# Substitutions in an antibody Fv modelled against the HscB J domain

The target is the J domain of the co-chaperone protein HscB homolog from Burkholderia mallei.

Target sequence: SHFDLFHLPARFALDEPTLDAAYRAVQSQVHPDRFAAAGDAQKRIAMQWATRANEAYQTLRDPLKRATYLLHL

Starting Fv, numbered sequentially along each chain: VH: QVQLVQSGAEVKKPGASVKVSCKAFGYSIKVDYIHWVRQAPGQGLEWVGWILAGAGHANYAQKFQGRVTMTRDTSISTAYMELSRLRSDDTAVYYCARLEIAQQGLDIWGQGTMVTVSS VL: DIQMTQSPSSVSASVGDRVTIACRASESIDDSLNWYQQRPGKAPQLLIYAASNLASGVPSRFSGSGSGTDFTLTINSLQPEDFATYYCQQSDTNRWTFGGGTKLEIK

Predicted complex (target, then binder):
């Protein structure tokens, strides 16, 4: 789940500074700009993680999207 | 290039506390999850917990809830694990390690810190 | 918490042998399983992640397989440096757990 990606419990109440720090941790390791010279497989894995992290972050940072996401878990 | 260096060995009495440090070289831990794993002599690996250094948020194994506190000082790229109310079965090597997020695995480990608890 | 059971607890083998080590999870963890190698007196090193992917620098004689609850680590054509203890570890939940380890000894 999006919560698992950031190591957060799957609940509506969350600490936004912790979410932001978890997102920064993912981005610091997998952002596509850090893989410009890497091989194709490494780039694909990094892009997949960056995409997953961006989607999860946008969903969880917005209370309405977070609540909607939780309803479909 | 990137390394985690831990504080030196400790000898403690039962009931005391110990605080182990883990300093990162070659980068800042501000954007890391730092895990702690221990290993009693002749035994297997046991997960203690992690700290998200950027926020100071930590998550502990149930066995250690109430006895362990993980903290950090990002200005010196150092994570800490403190274990209180020590008993003889806490004797172990304590490792810190960095989470590699894409692998969800621990790719860089400190050298370990031996903590001996004896009466 | 998810229990991880490794078997055997130890195995004796010769250089050149093929060895398999099993790991079972108490509930499904999909492919969220790592293998670590620990040589005597050293910190563990990540060997395999996501059940079957080799970590950087790991020789191709190592392979991992499985999903769900049953996983194996295979070492083809054992080398002297492979005599170590091997641990599986699940990363599926917020609370990680390791298997009990398998010590691989020279025969």
């Amino acid at each position: 789940s999006h919560f698992d990606l950031f190591h957060l419990p799957a609940r509506f109440a969350l600490d936004e500074p912790t979410l932001d720090a978890a997102y920064r941790a993912v981005q610091s390791q997998v952002h596509p700009d850090r893989f410009a010279a890497a091989g194709d497989a490494q780039k694909r894995i990094a892009m997949q993680w960056a995409t997953r992290a961006n989607e999860a972050y946008q969903t969880l940072r917005d209370p309405l999207k977070r609540a909607t996401y939780l309803l479909h878990l | 290039q990137v390394q985690l260096v831990q504080s030196g060995a400790e000898v403690k009495k039962p009931g005391a506390s110990v605080k182990v440090s883990c300093k990162a070289f070659g980068y800042s831990i501000k954007v890391d999850y730092i895990h702690w794993v221990r290993q009693a002599p002749g035994q297997g690996l046991e997960w203690v917990g992690w700290i998200l250094a950027g926020a100071g948020h930590a998550n502990y194994a149930q066995k250690f809830q109430g006895r362990v506190t993980m903290t950090r000082d990002t200005s010196i790229s150092t994570a800490y694990m403190e274990l209180s109310r020590l008993r003889s079965d806490d004797t172990a090597v304590y490792y810190c390690a960095r989470l590699e997020i894409a692998q969800q695995g621990l790719d860089i480990w400190g050298q370990g810190t031996m903590v001996t608890v004896s009466s | 918490d998810i229990q991880m059971t490794q078997s055997p607890s130890s195995v004796s083998a010769s250089v050149g042998d093929r060895v398999t080590i099993a790991c079972r999870a108490s509930e499904s963890i999909d492919d969220s399983l790592n293998w670590y190698q620990q040589r005597p007196g050293k910190a563990p090193q990540l060997l395999i992640y996501a059940a079957s992917n080799l970590a950087s620098g790991v020789p191709s004689r190592f392979s991992g397989s499985g999903s769900g609850t049953d996983f194996t680590l295979t070492i083809n054509s054992l080398q002297p440096e492979d005599f170590a203890t091997y641990y599986c570890q699940q990363s599926d939940t917020n609370r990680w757990t390791f298997g009990g380890g398998t010590k691989l000894e020279i025969k």

All structures and effects described here are computational predictions, and none has been confirmed by experiment.

## 1. VH Val31Leu

VH Val31, in CDR-H1, rests against target Ser28. The Val31Leu mutant's affinity is estimated to be far lower than that of the starting design, which remains the baseline. No reliable binding geometry emerges, so contacts cannot explain the cost of this conservative substitution.

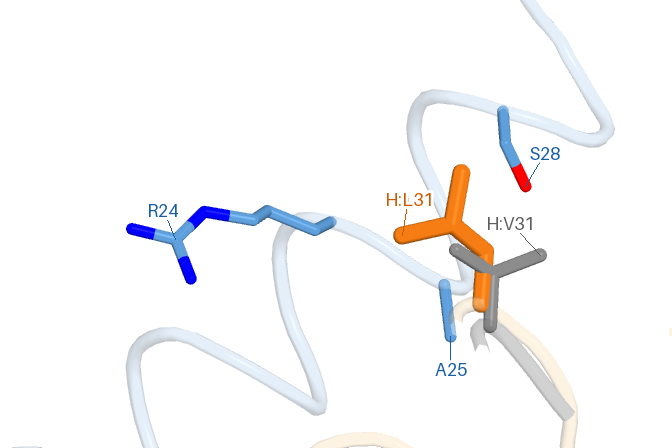
VH Val31Leu is shown with target Arg24, Ala25 and Ser28, with the old side chain gray, the new one orange and target residues blue. Here and below, any dashes link polar atoms that lie close in one sampled model; the text goes by what most predictions agree on, which may be fewer bonds.

## 2. VH Val31Asp and VL Asn94Arg

VH Val31 contacts target Ser28, while VL Asn94, in CDR-L3, only grazes the target's His7–Pro9 loop. With both substitutions, the modelled complex seems more tightly bound and becomes the baseline. VH Asp31 keeps the Ser28 contact and forms a salt bridge with target Arg24. VL Arg94 hydrogen-bonds to the target's His7 backbone and lies against Pro9. Charge pairing and longer reach may both help, but their contributions are not separated here.

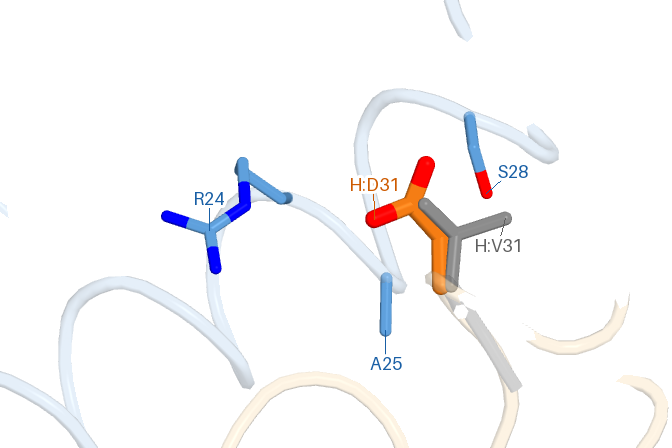
VH Val31Asp is shown with target Arg24, Ala25 and Ser28.

## 3. VH Tyr33Phe

VH Tyr33, in CDR-H1, hydrogen-bonds to the target's Phe6 backbone and contacts its His7 and Ala25. With Tyr33Phe, predicted affinity falls sharply. The complex cannot be modelled with confidence, but since only the hydroxyl is removed, loss of its hydrogen bond is the likely cause.

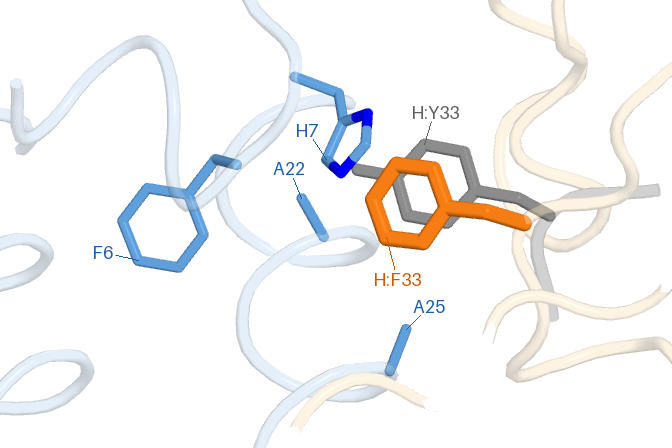
VH Tyr33Phe is shown with target Phe6, His7, Ala22 and Ala25.

## 4. VH Tyr33Phe/Ala102Ile/Gln104Phe and VL Asn53Phe

VH Tyr33 bonds to target Phe6. In CDR-H3, VH Ala102 touches target Trp49 and VH Gln104 hydrogen-bonds to target His7, while VL Asn53, in CDR-L2, has no stable contact. This mutant's affinity is estimated to be far below the baseline's. Its placement is uncertain, and Tyr33Phe alone could account for the loss.

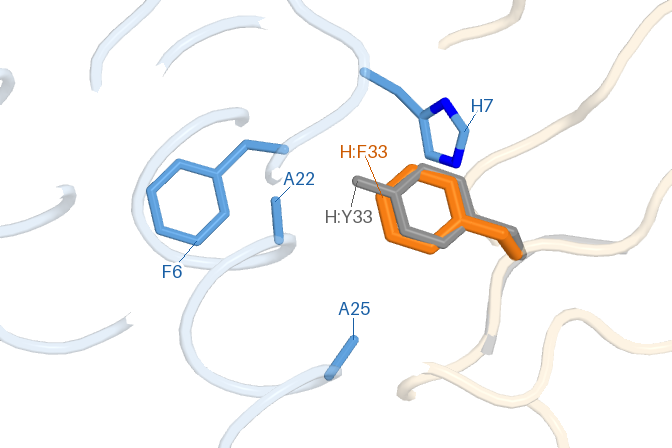
VH Tyr33Phe is shown near target Phe6, His7, Ala22 and Ala25.

## 5. VH Asp31Gly/Leu99Ile

VH Asp31 pairs with target Arg24. VH Leu99, in CDR-H3, touches target His7 and bonds through its backbone to target Gln29. With Asp31Gly/Leu99Ile, the complex is predicted to be much more loosely bound. No dependable structure results. Glycine cannot form the salt bridge, and β-branched isoleucine might disturb the loop.

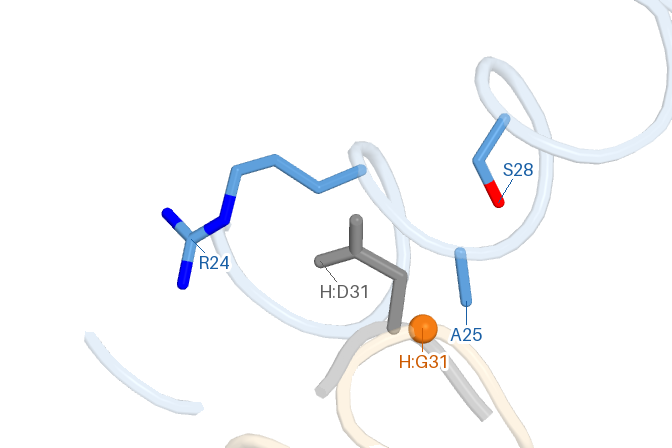
VH Asp31Gly is shown with target Arg24, Ala25 and Ser28.

## 6. VH Gln104Lys

VH Gln104 hydrogen-bonds to target His7. With Gln104Lys, computed affinity drops steeply. The lysine finds no lasting partner on the target. A neutral amide, able to accept or donate a hydrogen bond, probably suits the histidine better than a longer, cationic side chain.

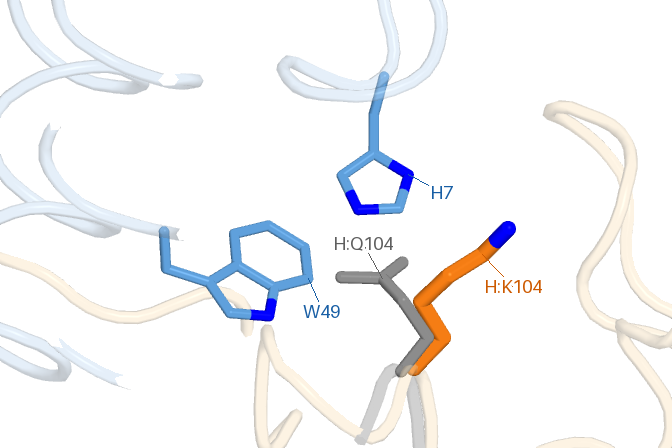
VH Gln104Lys is shown with target His7 and Trp49.

## 7. VH Asp31Val/Ala102Lys

VH Asp31 contacts target Arg24 and Ser28, and VH Ala102 touches target Trp49. The double mutant's estimated affinity is far lower than the baseline's. VH Val31 retains only Ser28, VH Lys102 lies against target Val30 and Trp49, and VH Ile101 loses target Ala25. The missing salt bridge and a charge placed on a nonpolar surface are both plausible causes.

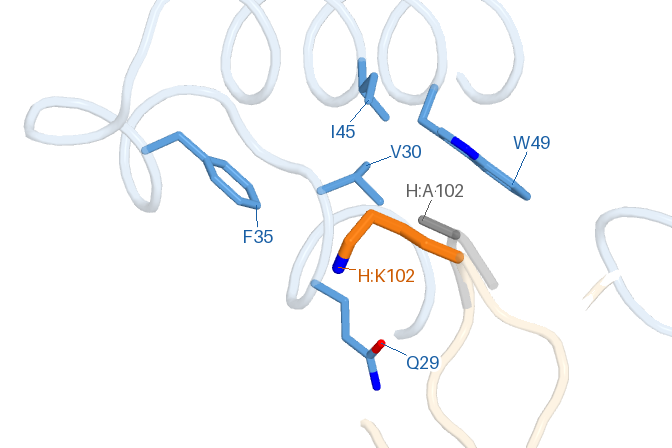
VH Ala102Lys is shown with target Val30, Phe35 and Trp49.

## 8. VH Ile29Phe and VL Arg94Asn

VH Ile29, in CDR-H1, makes no consistent target contact, whereas VL Arg94 engages the target's His7 backbone and Pro9. With these substitutions, the modelled complex seems far more loosely bound. Its geometry is unresolved. Asparagine hardly reached the target loop in the starting design, though phenylalanine could also distort CDR-H1.

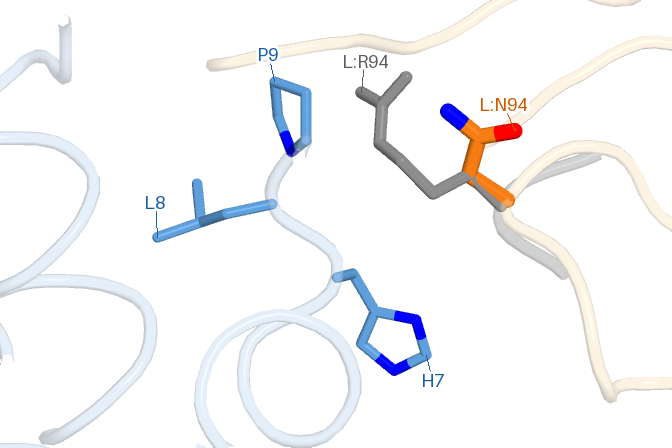
VL Arg94Asn is shown with target His7, Leu8 and Pro9, with the mutant superimposed on the baseline pose.

## 9. VH Glu100Asn/Ala102Phe

In CDR-H3, VH Glu100 brushes target Gln29 and VH Ala102 touches target Trp49. With Glu100Asn/Ala102Phe, predicted affinity stays about where it was, and the baseline is kept. VH Asn100 remains peripheral, while VH Phe102 spreads across target Gln29, Val30, Phe35, Ala46 and Trp49. The contacts do not explain why this wider coverage brings no gain.

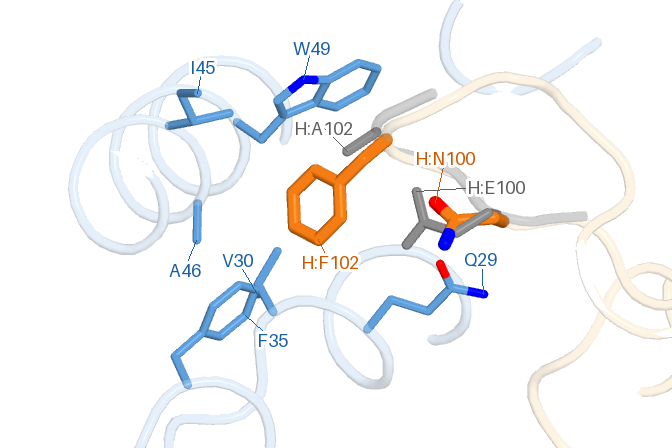
VH Glu100Asn/Ala102Phe is shown with target Gln29, Val30, Phe35 and Trp49.

## 10. VH Tyr33Trp/Ala102Met and VL Asp92Phe/Arg94Thr

VH Tyr33 and VL Arg94 bond to the target backbone, VH Ala102 touches target Trp49, and VL Asp92, in CDR-L3, has no regular partner. This mutant's affinity is estimated to be close to that of the baseline, which is retained. VH Trp33 trades its hydrogen bond for wider packing that includes target Ala22 and Val26. VH Met102 covers the nonpolar patch around Trp49. VL Thr94 merely touches target His7, VL Phe92 stays unengaged, and VH Ile101 loses target Ala25. Added packing may offset the lost bonds.

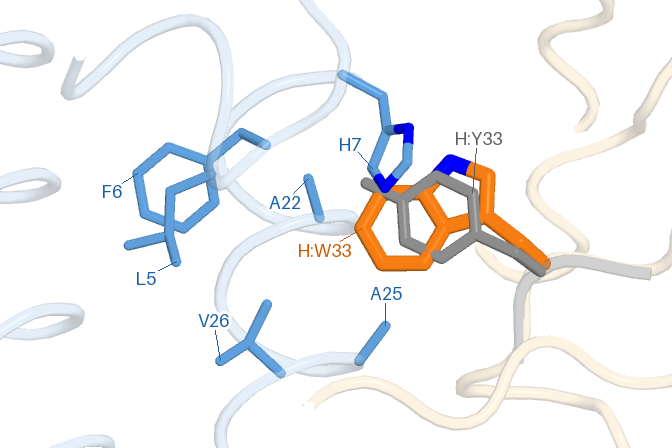
VH Tyr33Trp is shown with target Phe6, His7, Ala22, Ala25 and Val26.

## 11. VH Ala102Met

VH Ala102 reaches only target Trp49. With Ala102Met alone, the predicted complex seems more tightly bound, and the substitution joins the baseline. Methionine extends over target Val30, Phe35, Ala46 and Trp49. Its flexible, nonpolar side chain probably buries surface that alanine leaves exposed. This gain also suggests that the other substitutions in mutant 10 are collectively unfavorable.

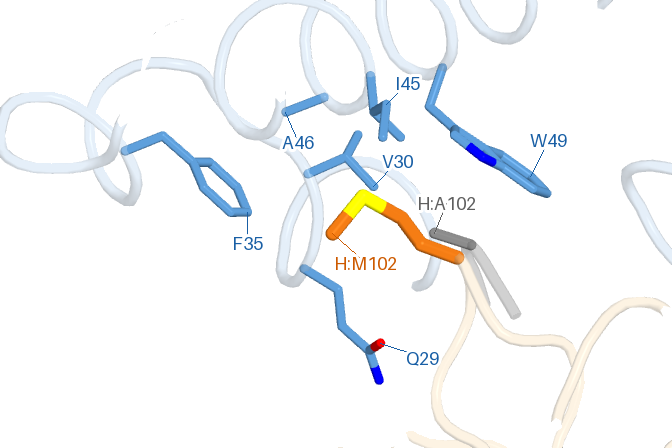
VH Ala102Met is shown with target Val30, Phe35, Ala46 and Trp49.

## 12. VH Gly54Arg/Ala55Trp/Ile101His and VL Arg94Ile

In CDR-H2, VH Gly54 skims target Ala21 and Arg24, and VH Ala55 touches target Thr18. VH Ile101 contacts target Val26, Gln29 and Trp49, while VL Arg94 holds the target's His7 loop. With these substitutions, expected affinity falls greatly. No trustworthy arrangement is obtained. Possible causes include repulsion from Arg24, a polar residue in place of VH Ile101, and loss of the VL Arg94 hydrogen bond.

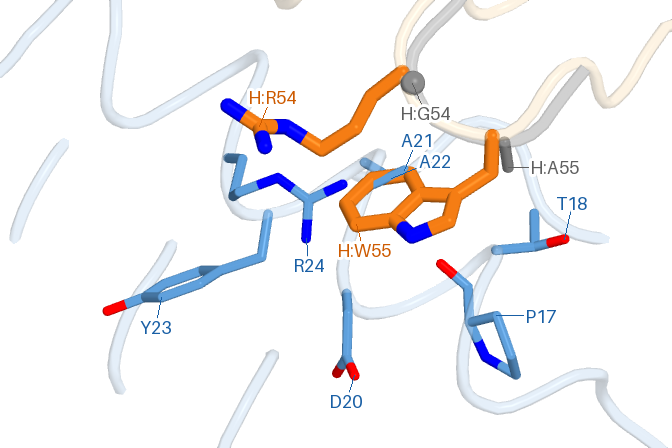
VH Gly54Arg/Ala55Trp is shown with target Thr18, Ala21 and Arg24, with the mutant superimposed on the baseline pose.

## 13. VH Tyr33Phe/Met102Leu/Gln104Asn and VL Arg94Asn

VH Tyr33, VH Gln104 and VL Arg94 hydrogen-bond to target Phe6 or His7, and VH Met102 covers the target's Trp49 patch. The mutant's affinity is estimated to be much lower than the baseline's. Those bonds disappear, and both shorter asparagines scarcely reach the target. VH Leu102 keeps only target Val30 and Trp49, and VH Ile101 loses Trp49. Polar and nonpolar losses probably both contribute.

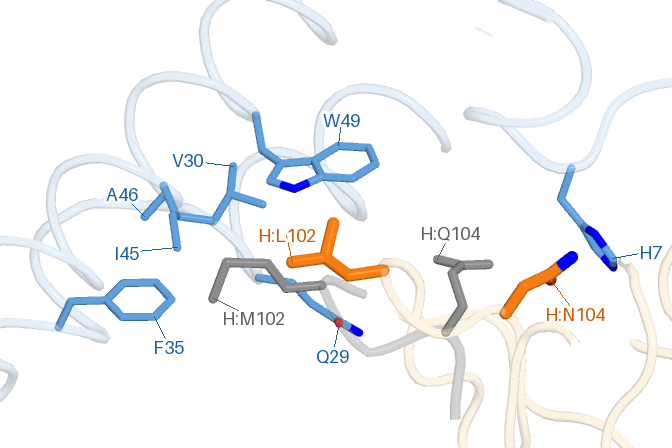
VH Met102Leu/Gln104Asn is shown with target His7, Val30, Phe35 and Trp49.

## 14. VH Leu99Tyr/Glu100Asp

VH Leu99 bonds through its backbone to target Gln29, which VH Glu100 only grazes. With Leu99Tyr/Glu100Asp, the modelled complex seems about as tightly bound, and the baseline stands. VH Tyr99 keeps the bond and touches target His7, while VH Asp100 stays marginal. VH Gln104 exchanges its His7 bond for contact with target Trp49, and VH Ala55 leaves target Thr18. These changes may roughly cancel.

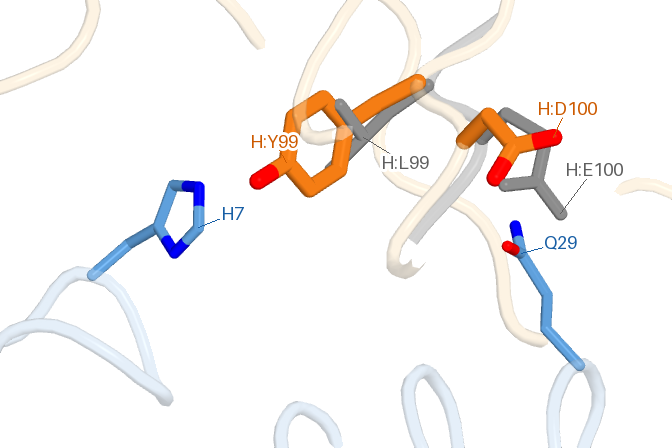
VH Leu99Tyr/Glu100Asp is shown with target His7 and Gln29.

## 15. VH Trp50Ser/Ala55Tyr/Ile101Tyr and VL Arg94His

VH Trp50, in CDR-H2, and VL Arg94 both contact target His7. VH Ala55 touches target Thr18, and VH Ile101 sits against target Val26, Gln29 and Trp49. With these substitutions, predicted affinity falls sharply. The Fv shifts: VH Tyr101 moves to target Arg34 and Phe35, VH Tyr55 bonds to target Asp15, and VL His94 to target Asp4. VH Ser50 hardly reaches His7, the backbone bonds to Gln29 vanish, and VH Arg98 approaches the like-charged Arg34. The new bonds apparently fail to compensate.

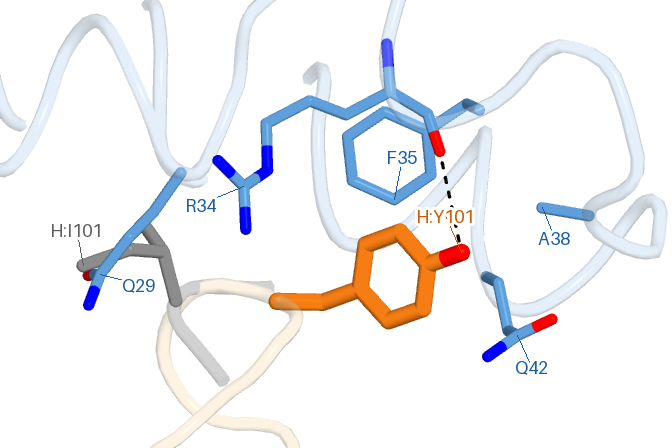
VH Ile101Tyr is shown with target Gln29, Arg34 and Phe35, with the baseline Fv superimposed on the mutant pose.

## 16. VH Asp31Phe/Gly54Asp/His57Thr/Glu100Asn

VH Asp31 pairs with target Arg24, and VH His57, in CDR-H2, touches target Thr18. VH Gly54 and VH Glu100 make only glancing contacts. This mutant's affinity is estimated to be higher than the baseline's, and all four substitutions are carried forward. VH Asp54 takes over the salt bridge and touches target Ala21, while VH Phe31 lies against target Arg24 and Ser28. VH Thr57 hydrogen-bonds to Thr18, which VH Ala55 no longer touches, and VH Asn100 remains peripheral. Combining charge pairing with aromatic packing at Arg24 may help, as may the new bond, but no substitution is isolated.

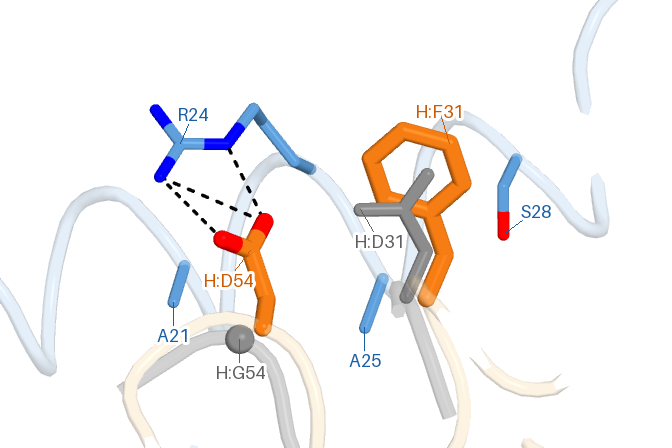
VH Asp31Phe/Gly54Asp is shown with target Ala21, Arg24, Ala25 and Ser28.

## 17. VH Phe31Asp/Tyr33Phe/Thr57Tyr and VL Arg94Thr

VH Phe31 covers target Arg24 and Ser28. VH Tyr33, VH Thr57 and VL Arg94 hydrogen-bond to target Phe6, Thr18 and His7, respectively. With these substitutions, the computed complex seems far more loosely bound. All these bonds are lost, as is that of VH Gln104. VH Asp31 touches only Ser28, and VL Asp92 comes close to target Asp4. Lost hydrogen bonding, perhaps with repulsion between the aspartates, is the likely cause.

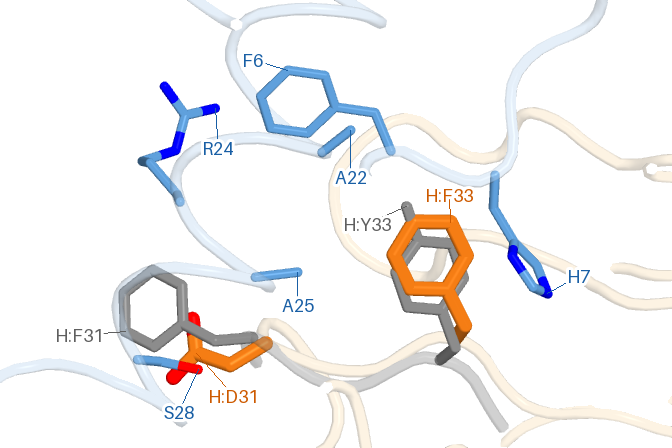
VH Phe31Asp/Tyr33Phe is shown with target Phe6, His7, Arg24 and Ser28.

## Final design and target preferences

Mutant 16 is the best design overall and is predicted to bind far more tightly than the starting Fv. It carries VH Val31Phe/Gly54Asp/His57Thr/Glu100Asn/Ala102Met and VL Asn94Arg.

Final sequence: VH: QVQLVQSGAEVKKPGASVKVSCKAFGYSIKFDYIHWVRQAPGQGLEWVGWILADAGTANYAQKFQGRVTMTRDTSISTAYMELSRLRSDDTAVYYCARLNIMQQGLDIWGQGTMVTVSS VL: DIQMTQSPSSVSASVGDRVTIACRASESIDDSLNWYQQRPGKAPQLLIYAASNLASGVPSRFSGSGSGTDFTLTINSLQPEDFATYYCQQSDTRRWTFGGGTKLEIK

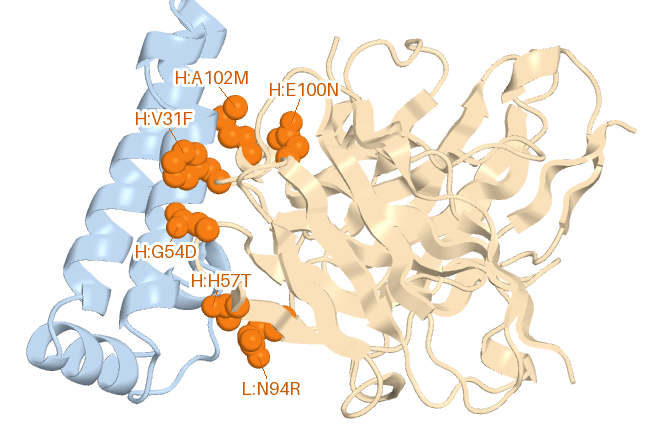
The final complex is shown with the target pale blue, the Fv pale orange and side chains that differ from the start as orange spheres.

Around target Phe6 and His7, the predictions favor hydrogen-bonding side chains with sufficient reach: VH Tyr33, VH Gln104 and VL Arg94, alongside the aromatic VH Trp50. Single substitutions support the first two.

On the target's nonpolar surface around Val30, Phe35 and Trp49, they favor a long, flexible, uncharged residue, methionine, at VH 102. Beside it, the best design retains the hydrophobic VH Ile101 and backbone bonds from VH 99 and 101 to target Gln29. Grouped substitutions also point to an acidic partner for target Arg24, preferably VH Asp54 together with VH Phe31, and a small hydroxyl residue at VH 57 facing target Thr18.

The predictions disfavor leucine at VH 31, phenylalanine at VH 33 and lysine at VH 104. Less directly, they argue against positive charge at VH 54 or 102 and against replacing VH Ile101 or shortening VL Arg94. Wider contact alone does not assure higher predicted affinity, particularly when existing hydrogen bonds are given up for it.